Minibinder mutations against Cupin type-2 domain-containing protein

The target was Cupin type-2 domain-containing protein.

Target sequence: MAVIKAADAPRFELPGIEFTGLAAPSRGSGGLCTWRISVAPGVDSAPHTLDEDEVFMVTAGALRVTPDGEELSAGDAVVVLAGDPIAVRNAGSEPATAYIAIRAGFTPKMADGTAVDTPPWAR

Starting binder sequence: KKKKSLAELATRMYKKAKKKGLDKDMAAFFADLAMFQNKEVEVKDDDDDDDEEVLKLLKKYYKKYVKNQ

Co-folded model of the target and the binder:
Amino acid sequence: MAVIKAADAPRFELPGIEFTGLAAPSRGSGGLCTWRISVAPGVDSAPHTLDEDEVFMVTAGALRVTPDGEELSAGDAVVVLAGDPIAVRNAGSEPATAYIAIRAGFTPKMADGTAVDTPPWAR
Amino acid sequence: KKKKSLAELATRMYKKAKKKGLDKDMAAFFADLAMFQNKEVEVKDDDDDDDEEVLKLLKKYYKKYVKNQ
Repeated sequence: MAVIKAADAPRFELPGIEFTGLAAPSRGSGGLCTWRISVAPGVDSAPHTLDEDEVFMVTAGALRVTPDGEELSAGDAVVVLAGDPIAVRNAGSEPATAYIAIRAGFTPKMADGTAVDTPPWAR
Repeated sequence: KKKKSLAELATRMYKKAKKKGLDKDMAAFFADLAMFQNKEVEVKDDDDDDDEEVLKLLKKYYKKYVKNQ
């Protein structure tokens, strides 16, 4: 059993987005990665893909997670299938938060198809 | 000067990581920028200076969000 306390969880920042690493291979999870995101108002990311299905579970605010997807609100969840584009957008005026779950060992690809190592919050 | 996508600039520098001497943490940050940013930024339009100016710009983001203490 491995407990990841939010206060001790590693944080990773980008302009307008904060990631909090939760379950990951380096933190005692051999099969699953989870993390939390906080997305500032006005964020509208470039698209990318993953080679595993990714679940978003929205807990606050409003968030779109696919280019043509519907906007999700607190309590909503979506499964983005492997190979389908992910692009996070917060068109609201408040921060949006979500939890993410995905199989460990996944490989992201940039919009141009360039493969990327597993993100640091999911290692 | 031109407006360029931050994501495209980060992609370009990520793909040159070994040539530009980027460490693993900086390369990971550029990949994350490429996947999670849709901002436009202004850069000079000289091709050789463009790479060095692009790298300087991306390193400022890296310092701000990763190394800013």

No experiment stands behind these structures or binding outcomes; all are computed predictions.

1. Ala7Trp, Lys15His and Asn38Lys were made in the starting binder, the first parent. In helix 1, Ala7 had grazed target Ala46 and Lys15 had formed a salt bridge with target Asp112; loop residue Asn38 had touched target Ser45. The variant was predicted to be a worse binder than the parent. Trp7 reached target Ala46 and Ala111, His15 hydrogen-bonded to target Asp112 and Thr114, and Lys38 paired with target Asp44. These gains may not have repaid helix 1's lost salt bridge and reduced packing on target Met110.

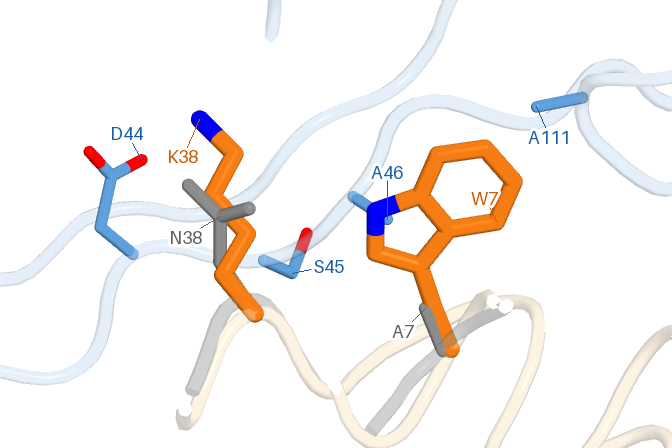
Asn38Lys and Ala7Trp, with old side chains gray, new ones orange, and target Asp44, Ser45, Ala46 and Ala111 blue. These views use one predicted model apiece and draw its polar contacts as dashes; the text counts only contacts that most of the models share.

2. Phe29Tyr, Ala31Arg and Asp32Met changed helix 2, where Phe29 had touched target Leu14, Ala31 target Val116, and Asp32 target Leu14 and Trp121. By the model's reckoning, this was a far weaker binder than the parent. Tyr29 and Met32 kept those partners, but Arg31 found no steady contact, and binder Met35 lost its backbone hydrogen bond to target His48. A long, charged arginine may have fitted poorly against target Val116, though it was not tested alone.

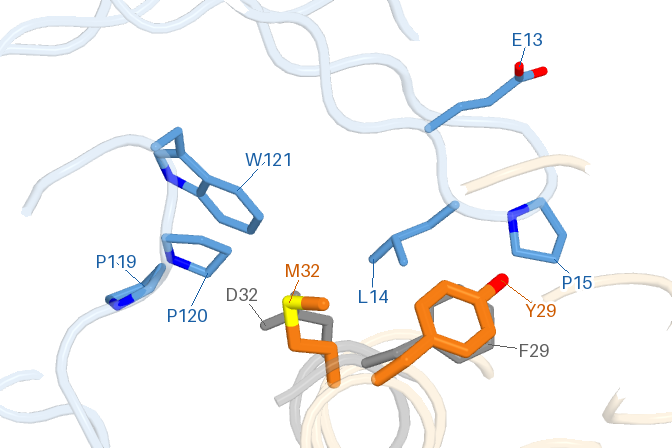
Asp32Met and Phe29Tyr with target Leu14, Pro120 and Trp121.

3. Phe29Arg, Ala34Met and Phe36Ile also lay in helix 2. Phe29 had met target Leu14, Ala34 target Met110, and Phe36 a pocket of target Leu14, Ile17, Phe19, His48 and Trp121. The model indicated greatly impaired binding. The variant could not be placed reliably, so its contacts were unknown; removing aromatic rings from a hydrophobic face was one possible cause.

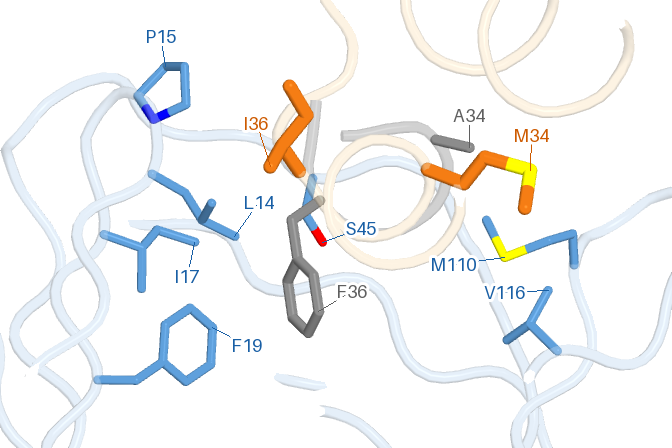
Phe36Ile and Ala34Met with target Leu14, Ile17, Phe19 and Met110.

4. Ala7Leu, Leu33Thr and Tyr65Met altered helices 1, 2 and 3, respectively. Ala7 had brushed target Ala46, Leu33 had rested on target Pro15, and Tyr65 had covered target Glu13, Leu14 and Pro15. With these mutations in place, the binder was expected to bind much worse. No dependable complex emerged. Polar threonine and the loss of the tyrosine ring may have weakened packing around target Pro15.

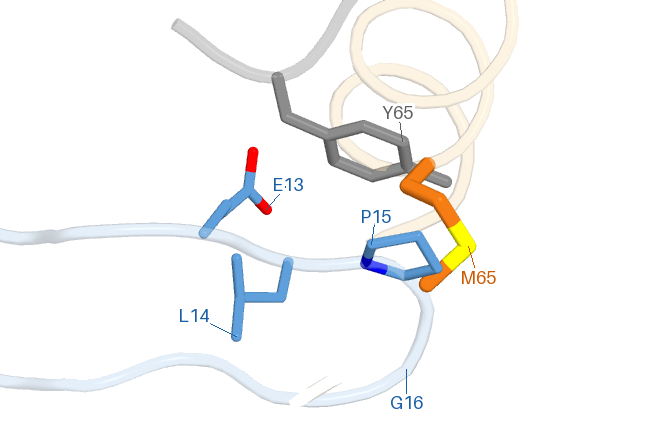
Tyr65Met, laid onto the parent's pose, with target Glu13, Leu14 and Pro15.

5. Gln37Val was paired with Asp50Val. Loop residue Gln37 had packed against target Pro15 and hydrogen-bonded to the backbones of target Pro15 and Ala46, while Asp50 in helix 3 had no steady target partner. Judged against the parent, the pair conferred about the same predicted binding and was not kept. Val37 retained the packing without the hydrogen bonds, suggesting that they were dispensable here, and Val50 stayed off the interface.

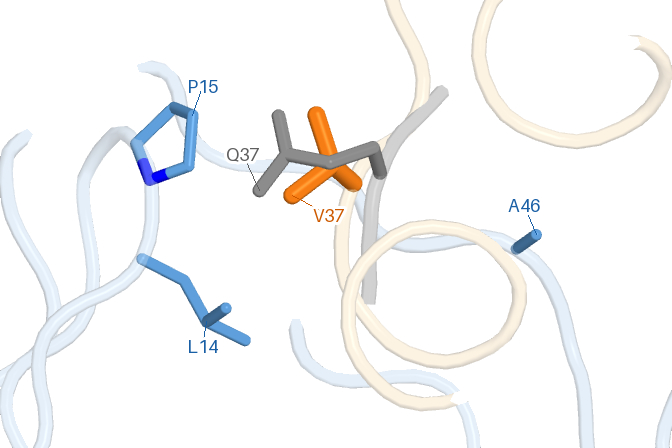
Gln37Val with target Leu14, Pro15 and Ala46.

6. Phe29Tyr and Gln37Phe replaced a helix 2 contact with target Leu14 and loop contacts with target Pro15 and Ala46. The prediction was a large impairment. With no trustworthy binding geometry, the cause remained open. Phe37 may have been too bulky for the loop, or the Tyr29 hydroxyl, also present in variant 2, may have suited its nonpolar surroundings poorly.

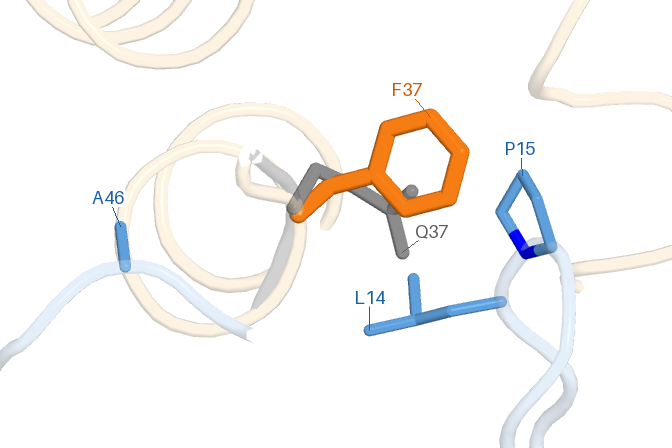
Gln37Phe with target Leu14, Pro15 and Ala46.

7. Ala28Met and Asp32Leu sat a turn apart in helix 2. Ala28 had touched target Pro120, and Asp32 had lain against target Leu14 and Trp121. The variant was a better predicted binder and became the parent. Met28 stretched across target Val116, Asp117, Pro119 and Pro120, and Leu32 kept the aspartate's partners, although binder Phe36 lost contact with target Trp121. Wider packing and removal of a charge from a hydrophobic patch could each have helped.

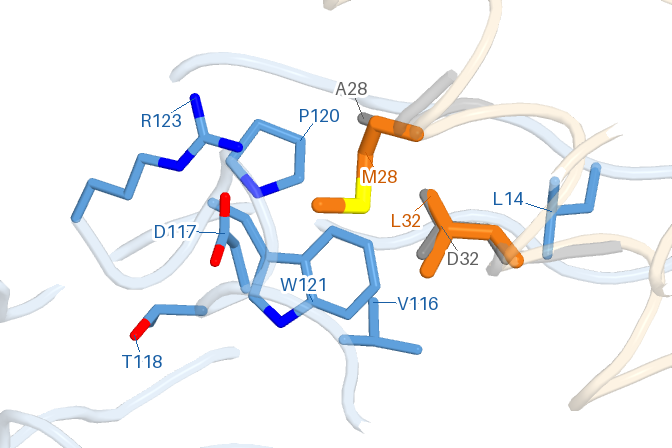
Ala28Met and Asp32Leu with target Leu14, Val116, Asp117, Pro120 and Trp121.

8. Thr11Ile and Met28Asn changed a helix 1 contact with target Met110 and the helix 2 side chain spanning target Val116 to Pro120. As modelled, the variant bound more weakly than the parent. Ile11 kept its partner, whereas Asn28 traded its packing for a hydrogen bond to target Arg123, which also came near binder Lys24. Lost nonpolar contact and repulsion between those positive charges were plausible costs.

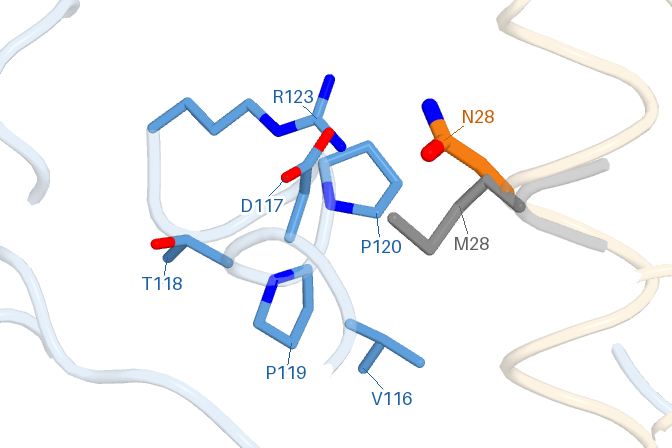
Met28Asn with target Val116, Pro119, Pro120 and Arg123.

9. Ala34Trp, Asn38Leu and Tyr65Asn came together. Ala34 had faced target Met110, Asn38 target Ser45, and Tyr65 target Glu13 through Pro15. The computed result was severely impaired binding, with no reliable placement on the target. Tryptophan may have overfilled the alanine's space, but losing the tyrosine ring or the polar loop residue could also have mattered.

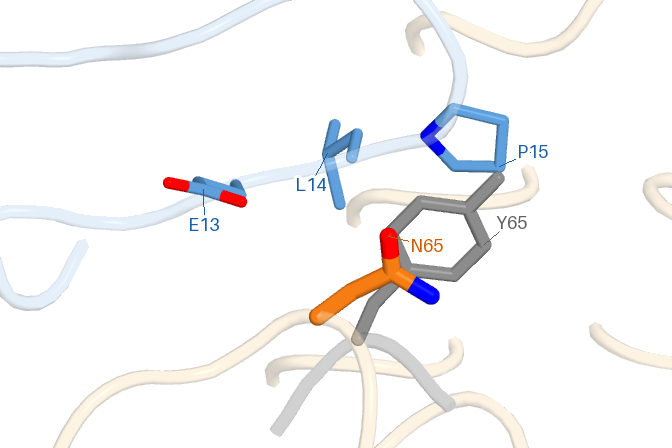
Tyr65Asn with target Glu13, Leu14 and Pro15.

10. Lys15Thr and Tyr65Ala shortened side chains in helices 1 and 3. Lys15 had paired with target Asp112, and Tyr65 had lain along target Glu13, Leu14 and Pro15. With both in place, the binder was expected to bind worse. Thr15 only skimmed target Thr114, Ala65 scarcely reached target Glu13, and binder Met28 lost target Pro119. The short replacements probably could not make up for the salt bridge and the ring's broad surface.

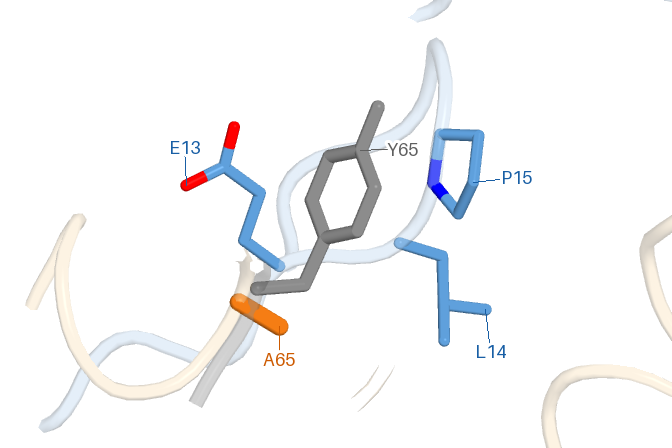
Tyr65Ala with target Glu13, Leu14 and Pro15.

11. Phe29Leu, Leu33Phe and Tyr61Leu rearranged a hydrophobic cluster. Phe29 had touched target Leu14, while Leu33 and helix 3 residue Tyr61 had both met target Pro15. Relative to the parent, the set conferred greatly diminished predicted binding. Leu29 only grazed target Leu14, Phe33 shifted onto that residue, and binder Tyr65 lost it; Leu61 made no steady contact. The cluster apparently depended on shape as well as hydrophobicity.

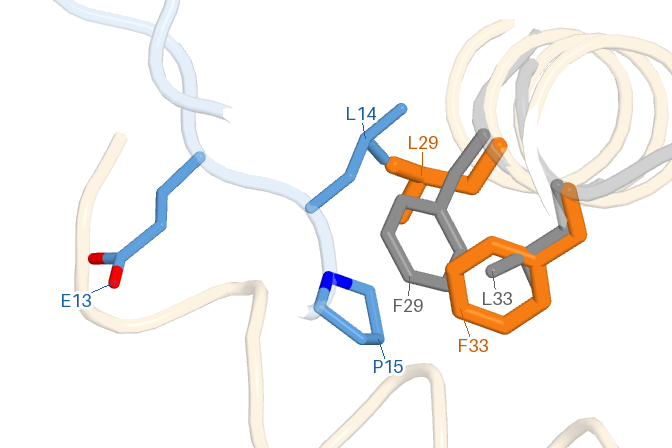
Leu33Phe and Phe29Leu with target Glu13, Leu14 and Pro15.

12. Met28Val, Leu32Ile and Leu33Val put beta-branched residues into helix 2. Met28 had spanned target Val116 to Pro120, Leu32 had touched target Leu14 and Trp121, and Leu33 target Pro15. A large impairment was predicted. Ile32 kept its partners and added target Pro120, but Val28 reached only that proline, Val33 left target Pro15, and binder Met35 lost target Val116. The valines were probably too short, and clustered beta-branching may also have destabilized the helix.

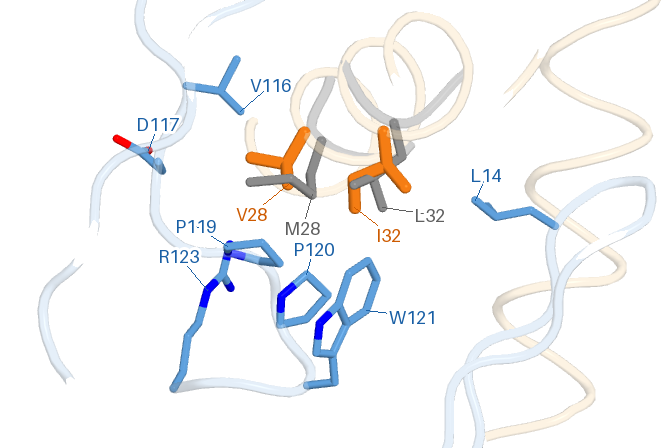
Met28Val and Leu32Ile with target Leu14, Val116, Pro120 and Trp121.

13. Met28Glu, Phe29Ser and Phe36His made helix 2 more polar. Met28 had lain on the target loop around Pro120, Phe29 on target Leu14, and Phe36 among target Leu14, Ile17, Phe19 and His48. The variant was a far worse predicted binder than the parent. Glu28 gained a salt bridge with target Arg123, but Ser29 lost contact and His36 kept only target Leu14 and Phe19. Binder Leu33 and Tyr65 also lost packing. The charge pair seemed a poor substitute for buried nonpolar surface.

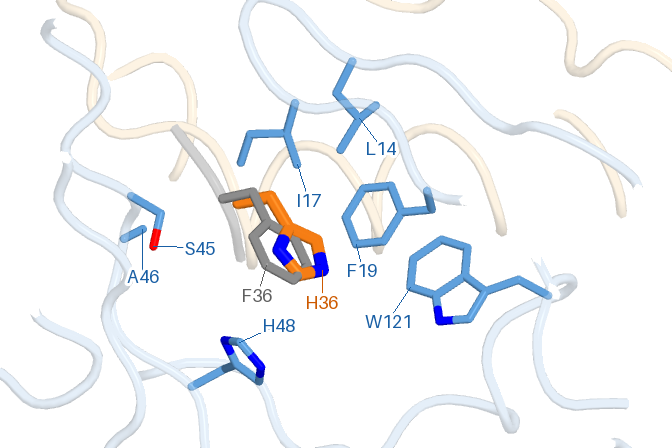
Phe36His with target Leu14, Ile17, Phe19 and His48.

14. Thr11Val, Phe29Asp and Phe36Ile replaced residues that had contacted target Met110, target Leu14 and the pocket around target Phe19, respectively. The model rated the variant far weaker than the parent and gave no credible arrangement of the complex. As in variant 3, a charge at binder position 29 accompanied a smaller residue at 36, so either ring's loss could have been responsible.

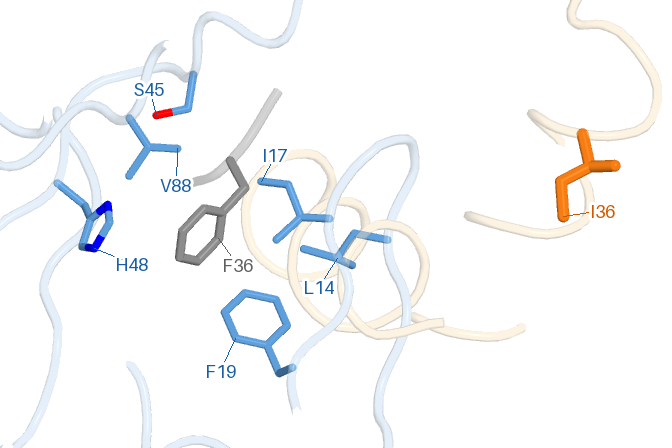
Phe36Ile, laid onto the parent's pose, with target Leu14, Ile17, Phe19 and His48.

15. Asp23Ser, Leu33Ile and Tyr61Leu were combined. Loop residue Asp23 had made no steady target contact, while Leu33 and Tyr61 had both rested on target Pro15. The model indicated improved binding, and this variant became the parent. Ile33 still met target Pro15, and neither Ser23 nor Leu61 engaged the target, so the contacts did not explain the gain. Tyr61Leu had also appeared in variant 11, suggesting that the loss there involved its companion mutations.

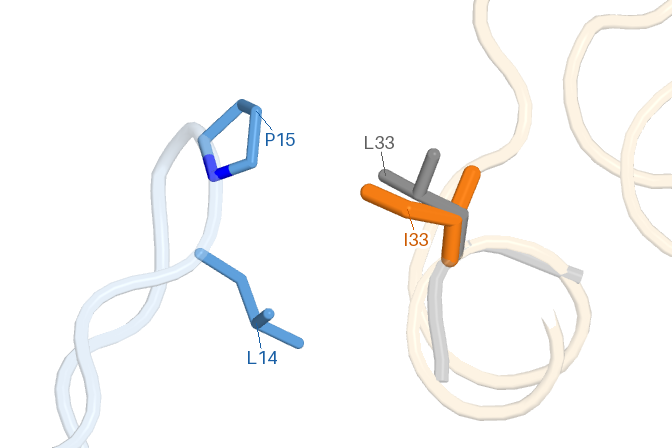
Leu33Ile with target Leu14 and Pro15.

16. Met35Ile was paired with Tyr65Phe. In helix 2, Met35 had packed against target His48, Pro108 and Val116, with a backbone hydrogen bond to the histidine; Tyr65 in this parent had touched target Phe12 and Leu14. Carrying both mutations, the binder was expected to bind worse. Ile35 kept only its packing on target His48, Phe65 met target Glu13 and Leu14, and binder Ile33 lost target Pro15. Isoleucine probably lacked methionine's reach, although the missing tyrosine hydroxyl may have contributed.

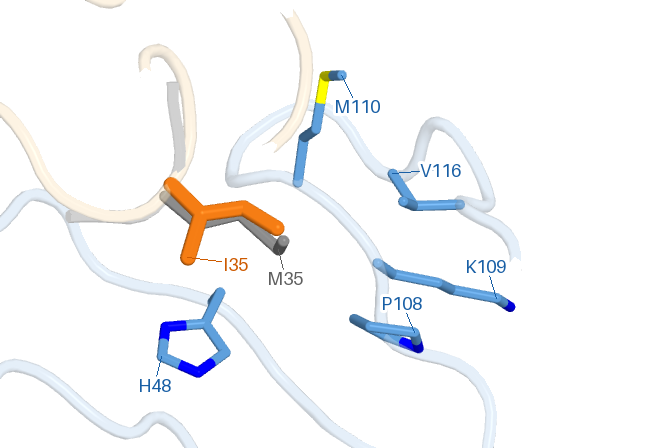
Met35Ile with target His48, Pro108 and Val116.

17. Met28Gln, Ile33Leu and Gln37Met altered helix 2 and the following loop. Met28 had spanned target Val116 to Pro120, Ile33 had touched target Pro15, and Gln37 had hydrogen-bonded to target Pro15 and Ala46. Judged against the parent, the set conferred diminished predicted binding. Leu33 kept its partner and Met37 met target Leu14, Pro15 and Ile17, but Gln28 held only target Pro120. Binder Asn38 also lost a hydrogen bond to the target Asp44 backbone. Since variant 5 had tolerated losing Gln37's hydrogen bonds, reduced packing at 28 seemed a likelier contributor than those bonds.

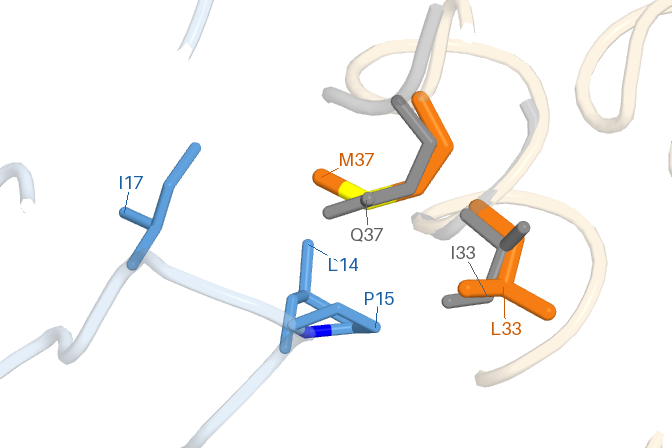
Gln37Met and Ile33Leu with target Leu14, Pro15 and Ile17.

18. Leu22Met and Lys64Arg changed a loop residue and a helix 3 residue, neither of which had steadily contacted the target. The prediction was a large impairment, and the binder could not be positioned with confidence. The contacts offered no explanation for such a response to conservative mutations.

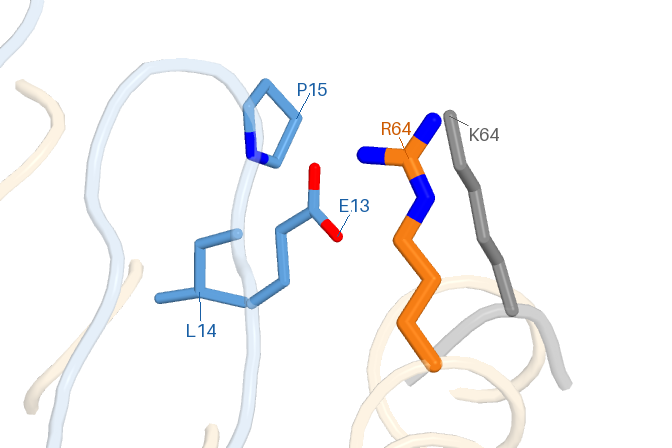
Lys64Arg with target Glu13, Leu14 and Pro15.

The best design was variant 15, carrying Asp23Ser, Ala28Met, Asp32Leu, Leu33Ile and Tyr61Leu. It was predicted to bind better than the starting binder, and its interface was modelled with confidence.

Final binder sequence: KKKKSLAELATRMYKKAKKKGLSKDMAMFFALIAMFQNKEVEVKDDDDDDDEEVLKLLKKLYKKYVKNQ

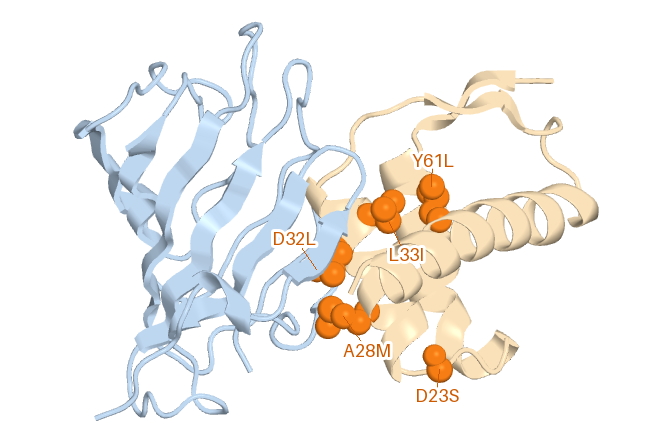
The whole final complex, with the target pale blue, the binder pale orange and side chains that differ from the start as orange spheres.

Because every variant combined mutations, preferences at single positions remained inferences. The predictions favored a hydrophobic face on binder helix 2, with Phe36 in the pocket of target Leu14, Ile17, Phe19, His48 and Trp121, and Phe29 against target Leu14. They favored leucine at binder position 32, against target Leu14 and Trp121, and isoleucine or leucine at 33, on target Pro15. Long, flexible methionines at 28 and 35 reached the target loop running from Pro108 to Pro120, while small alanines at 31 and 34 fitted against target Val116 and Met110.

Around that face, the favored design kept binder Thr11 and Tyr14 on target Met110, Lys15 paired with target Asp112, Asn38 bonded to the target Asp44 backbone, and Tyr65 on target Phe12 and Leu14. Binder position 37 tolerated valine, and 61 did not need a ring. The predictions argued against charged or smaller residues at 29 and 36, short or polar ones at 28 and 33, bulky ones at 31, 33 and 34, and replacing Tyr65. They also disfavored giving up hydrophobic packing in exchange for a new salt bridge or hydrogen bond.